Engineer: How does a helical minibinder grip a site that mixes aromatic rings, prolines and a valine with acidic side chains and exposed backbone? It has to cover the nonpolar surface while leaving the polar groups with partners. The target is an archaeal cyclophilin TM1367-like domain-containing protein.

Target sequence: MTKKISILVNDFEIEATLLEDKCPQTCAKIWESLPLKGKAKIYKEEIYFDIPIEIEPENAIPNTEQGDISYWPEGPAFCIFFGDSQPVSPVNTFGKIEEGIEKLQQVEQGDKVTVRKSPSGQEL

Starting binder: RLEELAKRFDKKLSKRARQTFRLLARMRRNGELSDEEAEYRYEHGLRTYAEEPAIQEMVEEARAA

Predicted complex (target, then binder):
Amino acid sequence: MTKKISILVNDFEIEATLLEDKCPQTCAKIWESLPLKGKAKIYKEEIYFDIPIEIEPENAIPNTEQGDISYWPEGPAFCIFFGDSQPVSPVNTFGKIEEGIEKLQQVEQGDKVTVRKSPSGQEL
Amino acid sequence: RLEELAKRFDKKLSKRARQTFRLLARMRRNGELSDEEAEYRYEHGLRTYAEEPAIQEMVEEARAA
């Protein structure tokens, strides 16, 4: 059973798969806290927003790849990487975007972001 | 240069910003970041904590240099 989350911004939605094998505790903490809401902050090809969840570093890595979904302990923040940007410091990379990464380029500072559990039937 | 500014402002920073910039300094000392990578990450951190008054002072001082 693979858990998926949906990230809603403005009028579009993208889906990501949780990487429970790499960050089991981060995935569990984030999952049980959904839905999460915030206002987008932008740094180059990264969208992030502050979340009120404290999680210890878990297999934290200093470099991310396009499509990574990460938790940044020093925010704390929910982070979405969609290009060549890198985090400030090591992050728990606990999810991966499946499709629609290019849609994130239209996101602007202050846009509302909602992250929620993806129930069955996400096919459109 | 941003690393030097962060060291000078260390005591004015919030706890989280201070911890973050100290972590970056440690990674640089350990050879984990090139000069260019470190500058990138310090700049990212300044944007992340941009609402903090001490960070705003750092940005203003960096512009004056």

Analyst: Every structure and binding effect here is computed, and none is measured. From the binder's second helix, R16 forms a salt bridge with target E54, while L24 and M27 rest on target V88 and P90. The third helix supplies the rest, running from Y40 to Y49 across target Y43, E46, W72 and the loop containing Q86, P87 and V88. Each step is compared with the reference, the best design so far.

Engineer: What does R47→D do in the third helix?

Analyst: Predicted binding is stronger, and D47 enters the reference. Both side chains lie against target Y43, but with aspartate, binder H44 gains a backbone hydrogen bond to that tyrosine. The substitution may let the helix settle better there.

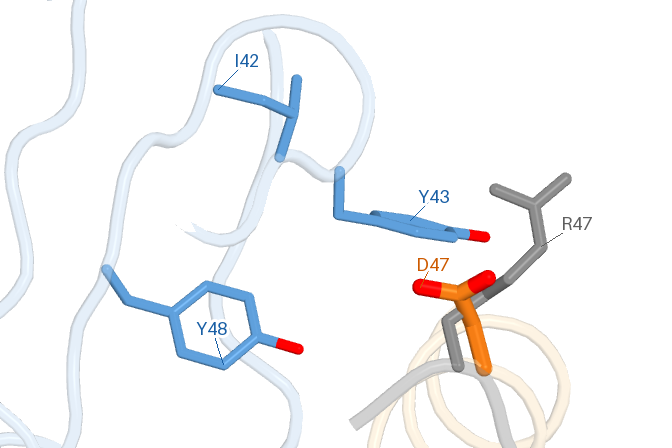
R47→D near target I42, Y43 and Y48, with the old side chain gray, the new one orange and target residues blue. Throughout, dashed lines are the polar contacts of just the one model drawn; the text counts only contacts that most of the models share.

Engineer: And H44→L, a turn earlier?

Analyst: It is predicted to be strongly deleterious. Histidine nestles against target Y43, P87 and V88 and hydrogen-bonds to E46. With leucine, the binder cannot be placed reliably. Leucine can cover nonpolar surface, but it probably leaves the target's carboxylate without a partner.

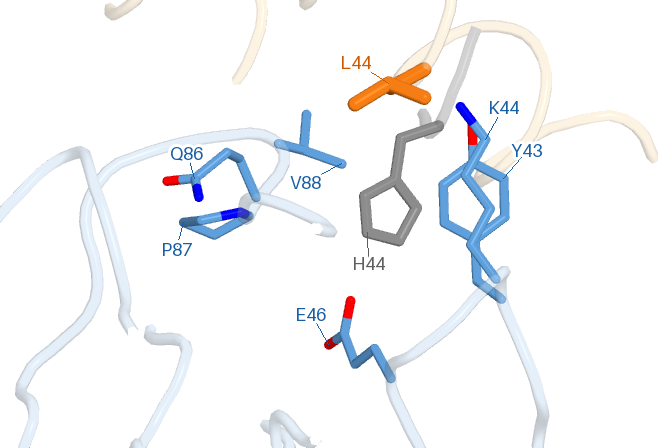
H44→L among target Y43, E46, P87 and V88.

Engineer: What about G45→K next door?

Analyst: That underperforms badly in silico. Glycine only grazes target V88, and the lysine variant has no dependable bound arrangement. A long, charged side chain may find no room where the helix passes this loop.

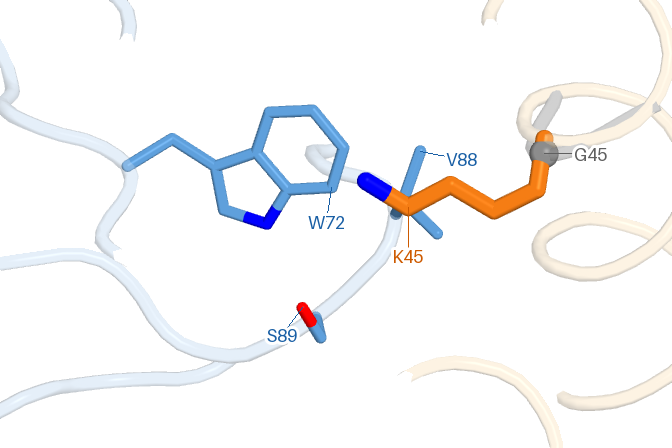
G45→K laid onto the earlier design's pose, with target W72, V88 and S89.

Engineer: Back at position 47, how does D47→I fare?

Analyst: Predicted binding is weaker, so aspartate stays. Isoleucine still leans on target Y43, but binder H44 loses its backbone hydrogen bond to that residue. Arginine also went without that bond, suggesting that it matters more than simply touching the ring.

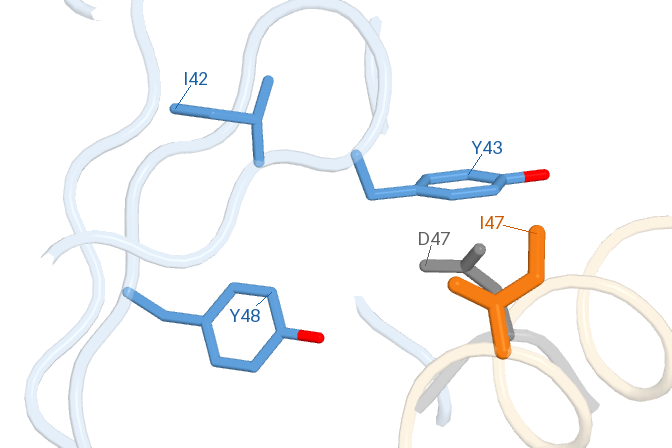
D47→I beside target I42, Y43 and Y48.

Engineer: In the second helix, what comes of T20→V?

Analyst: The substitution is computed to be favorable and is carried forward. Threonine skims target W72, E74, V88 and S89, whereas valine settles against E74. The two have similar shapes, so the likely benefit is trading a hydroxyl for a methyl group that costs less to shield from water.

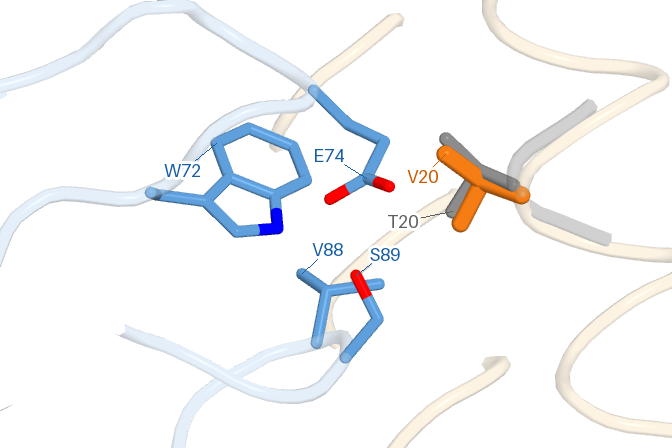
T20→V with target W72, E74, V88 and S89.

Engineer: And Q19→R beside it?

Analyst: It underperforms the reference in silico. Glutamine has no lasting target contact, and arginine only brushes target E74, forming no salt bridge despite the opposite charges. Binder R41 also loses its packing against target P62, which may contribute.

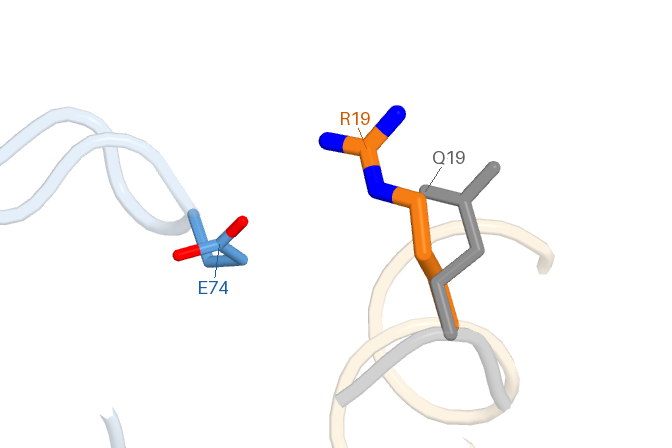
Q19→R and target E74.

Engineer: What happens with R16→K on the same helix?

Analyst: It is predicted to be neutral, and the reference keeps arginine. There R16 lies against target G75, while lysine hydrogen-bonds to the G75 backbone. Binder Y49 also loses its packing on target W72. The gain and loss may offset each other, with either positive side chain serving at this position.

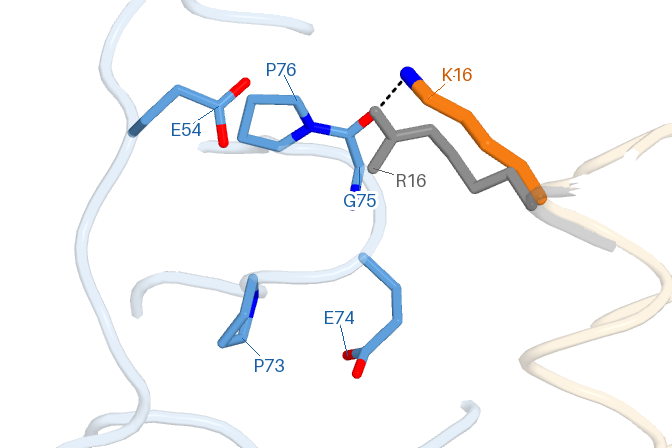
R16→K near target E54, E74 and G75.

Engineer: How about R41→V in the third helix?

Analyst: Predicted binding is far weaker. Arginine hydrogen-bonds to the backbone of target P62 and P87 and presses against P62 and V88. The valine variant yields no trustworthy complex. Its short, nonpolar side chain cannot make those bonds, so it presumably removes a bridge between two target loops.

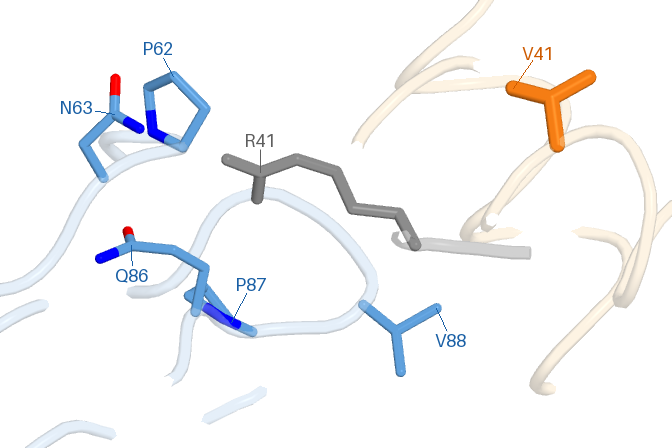
R41→V superimposed on the earlier design's pose, with target P62, P87 and V88.

Engineer: What does E43→Y do on that helix?

Analyst: It is computed to be highly unfavorable. The binder's glutamate and the tyrosine replacing it each make only glancing contact with the target's own Y43, so the contacts do not explain the loss.

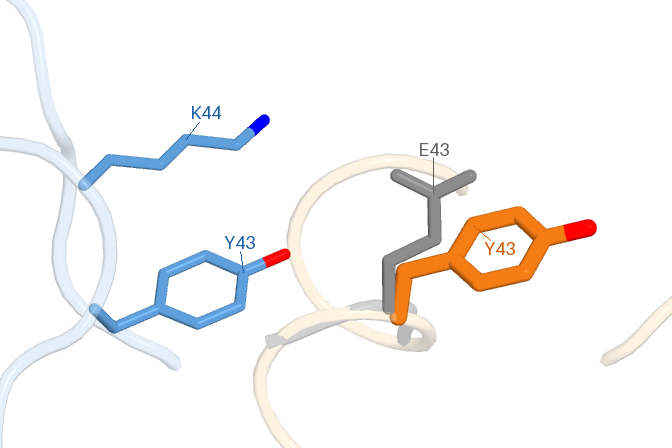
Binder E43→Y beside target Y43 and K44.

Engineer: And G45→Q?

Analyst: Predicted binding is much weaker. In place of glycine's light touch on target V88, there is no convincing placement of the binder. Glutamine is uncharged yet fares like lysine, which points toward size as the problem.

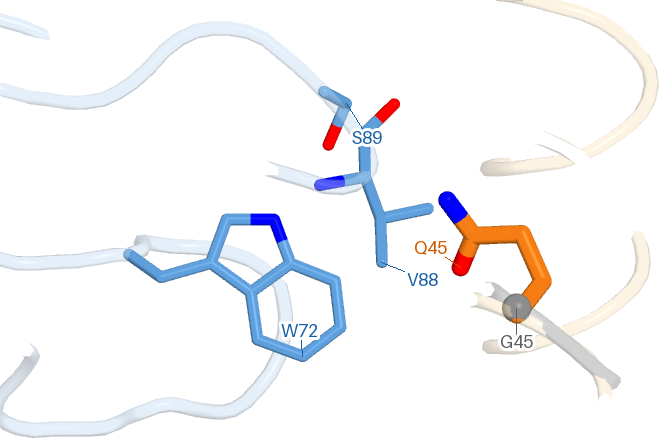
G45→Q laid onto the earlier design's pose, near target W72, V88 and S89.

Engineer: Further along the helix, what is the effect of Y49→H?

Analyst: It is predicted to be markedly deleterious. Tyrosine rests on target W72, which histidine hardly reaches. Binder V20 picks up contact with W72, while binder M27 loses contact with target P62. The smaller, more polar ring probably covers the tryptophan too poorly for the valine to compensate.

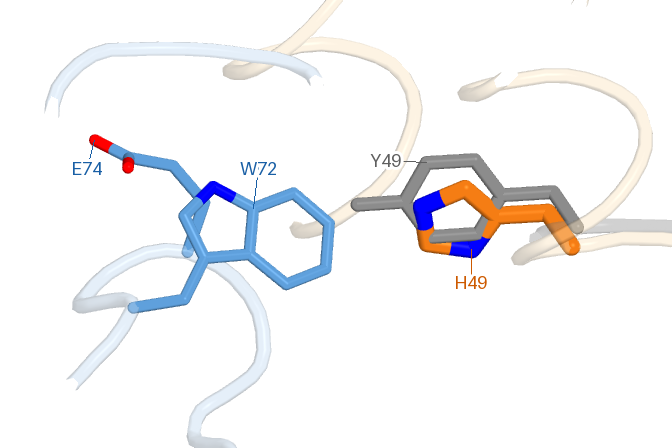
Y49→H with target W72 and E74.

Engineer: And Y40→N, toward the start of that helix?

Analyst: Predicted binding is about the same, and the reference retains tyrosine. Y40 lies against target K44 and Q86 and hydrogen-bonds to the Q86 backbone, whereas asparagine holds no steady contact. Binder R41 shifts its packing from target P62 to Q86, perhaps making up some of the difference. A residue can look well connected and still be replaceable.

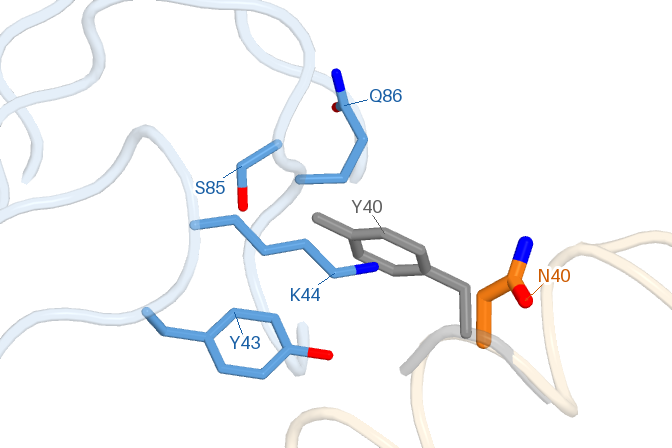
Y40→N near target Y43, K44, S85 and Q86.

Engineer: What does G45→Y give?

Analyst: It underperforms severely in silico. Glycine's slight contact with target V88 gives way to a complex too uncertain to interpret. A ring could in principle pack on that valine, but there seems to be no space for one.

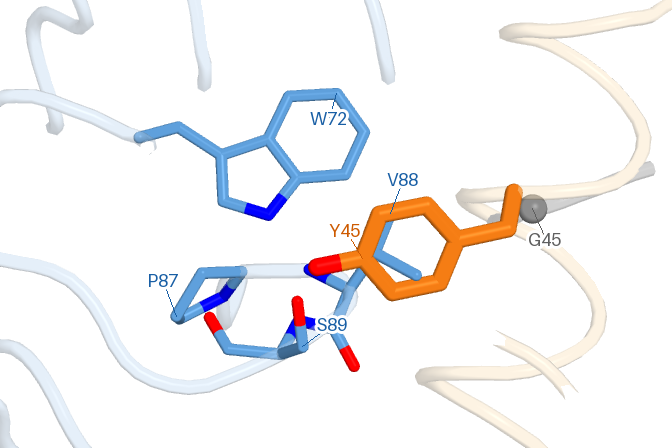
G45→Y overlaid on the earlier design's pose, with target W72, P87, V88 and S89.

Engineer: One turn on, how does T48→A compare?

Analyst: It outperforms the reference in silico, and A48 is kept alongside V20 and D47. Threonine hydrogen-bonds to target Y48 in the starting design, but by this step it only rests on target W72. Alanine fits against both rings, although binder R41 loses its packing on target P62. A lone methyl group may suit this aromatic patch better than a branched, polar side chain.

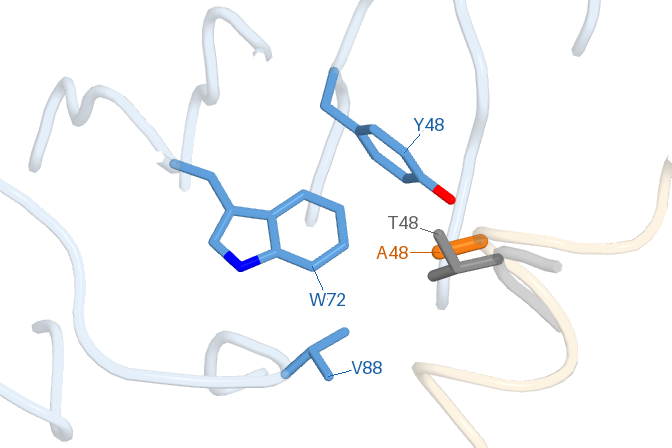
Binder T48→A with target Y48, W72 and V88.

Engineer: What about D47→W beside it?

Analyst: The substitution is computed to be very unfavorable. Aspartate contacts target Y43, while tryptophan spreads over I42, Y43 and Y48. The wider contact does not account for the result, though the added bulk or lost charge might. Among the residues tried here, touching more surface is no guide to the outcome.

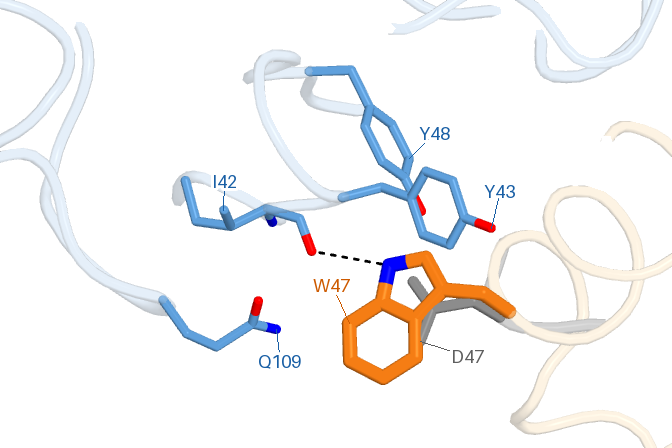
D47→W near target I42, Y43, Y48 and Q109.

Engineer: And G45→S?

Analyst: Predicted binding is far weaker. Serine sits against target V88, which glycine merely grazes. Taken with lysine, glutamine and tyrosine, this suggests that even a small side chain hinders the helix's close approach.

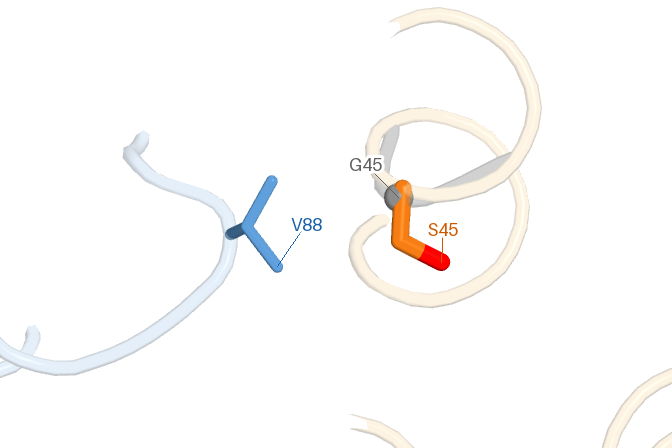
G45→S and target V88.

Engineer: What is the outcome of H44→W?

Analyst: It is predicted to be severely deleterious. Histidine fits among target Y43, P87 and V88 while bonding to E46, but tryptophan leaves the binder without a credible bound position. It does have an NH donor, though its larger ring probably cannot present it in the same space. With the leucine result, this implies that both size and polarity matter.

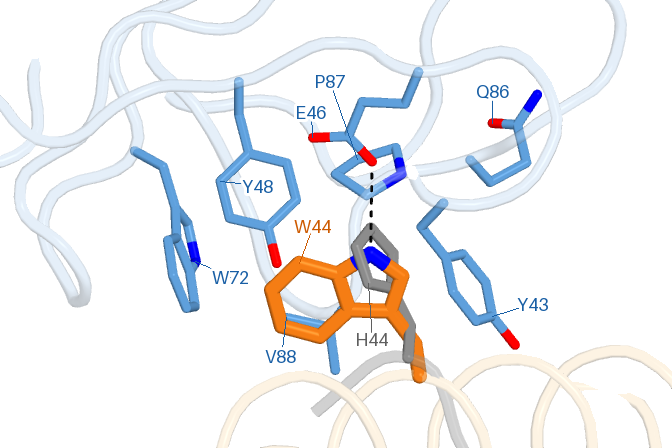
H44→W among target Y43, E46, P87 and V88.

Engineer: Which design ranks best overall?

Analyst: The one with T20→V + R47→D + T48→A. Its predicted binding is far stronger than the starting design's, and its interface is modelled with confidence.

Final binder: RLEELAKRFDKKLSKRARQVFRLLARMRRNGELSDEEAEYRYEHGLDAYAEEPAIQEMVEEARAA

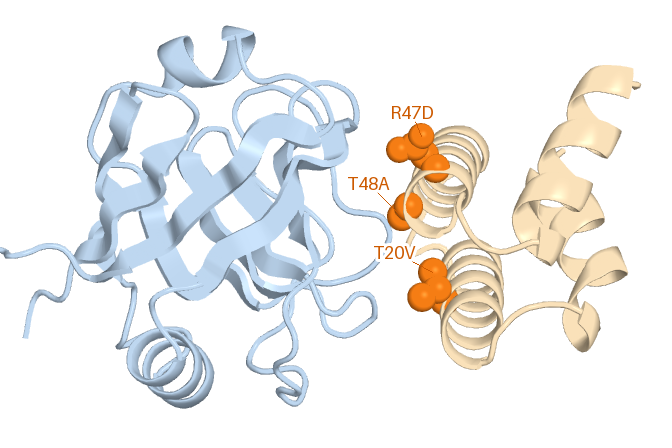
The whole final complex, with the target pale blue, the binder pale orange and side chains that differ from the start as orange spheres.

Engineer: So what does this target want from a binder?

Analyst: The predictions favor a closely seated third helix with specific polar anchors. Binder R41 reaches the backbone of target P62 and P87, and H44 offers a compact ring that bonds to target E46. Glycine at binder position 45 appears to leave room for target V88. Around target W72, the preference is for a small alanine at 48 and a full tyrosine ring at 49, while aspartate is the best residue tried at 47, beside target Y43.

On the second helix, the predictions favor nonpolar valine at 20 and accept arginine or lysine at 16. Binder L24 and M27 cover target V88 and P90, though no substitution tests them. Binder position 40 tolerates losing its ring. The choices to avoid are any side chain at 45, leucine or tryptophan at 44, a short nonpolar residue at 41, bulky hydrophobic residues at 47, histidine at 49, tyrosine at 43 and arginine at 19.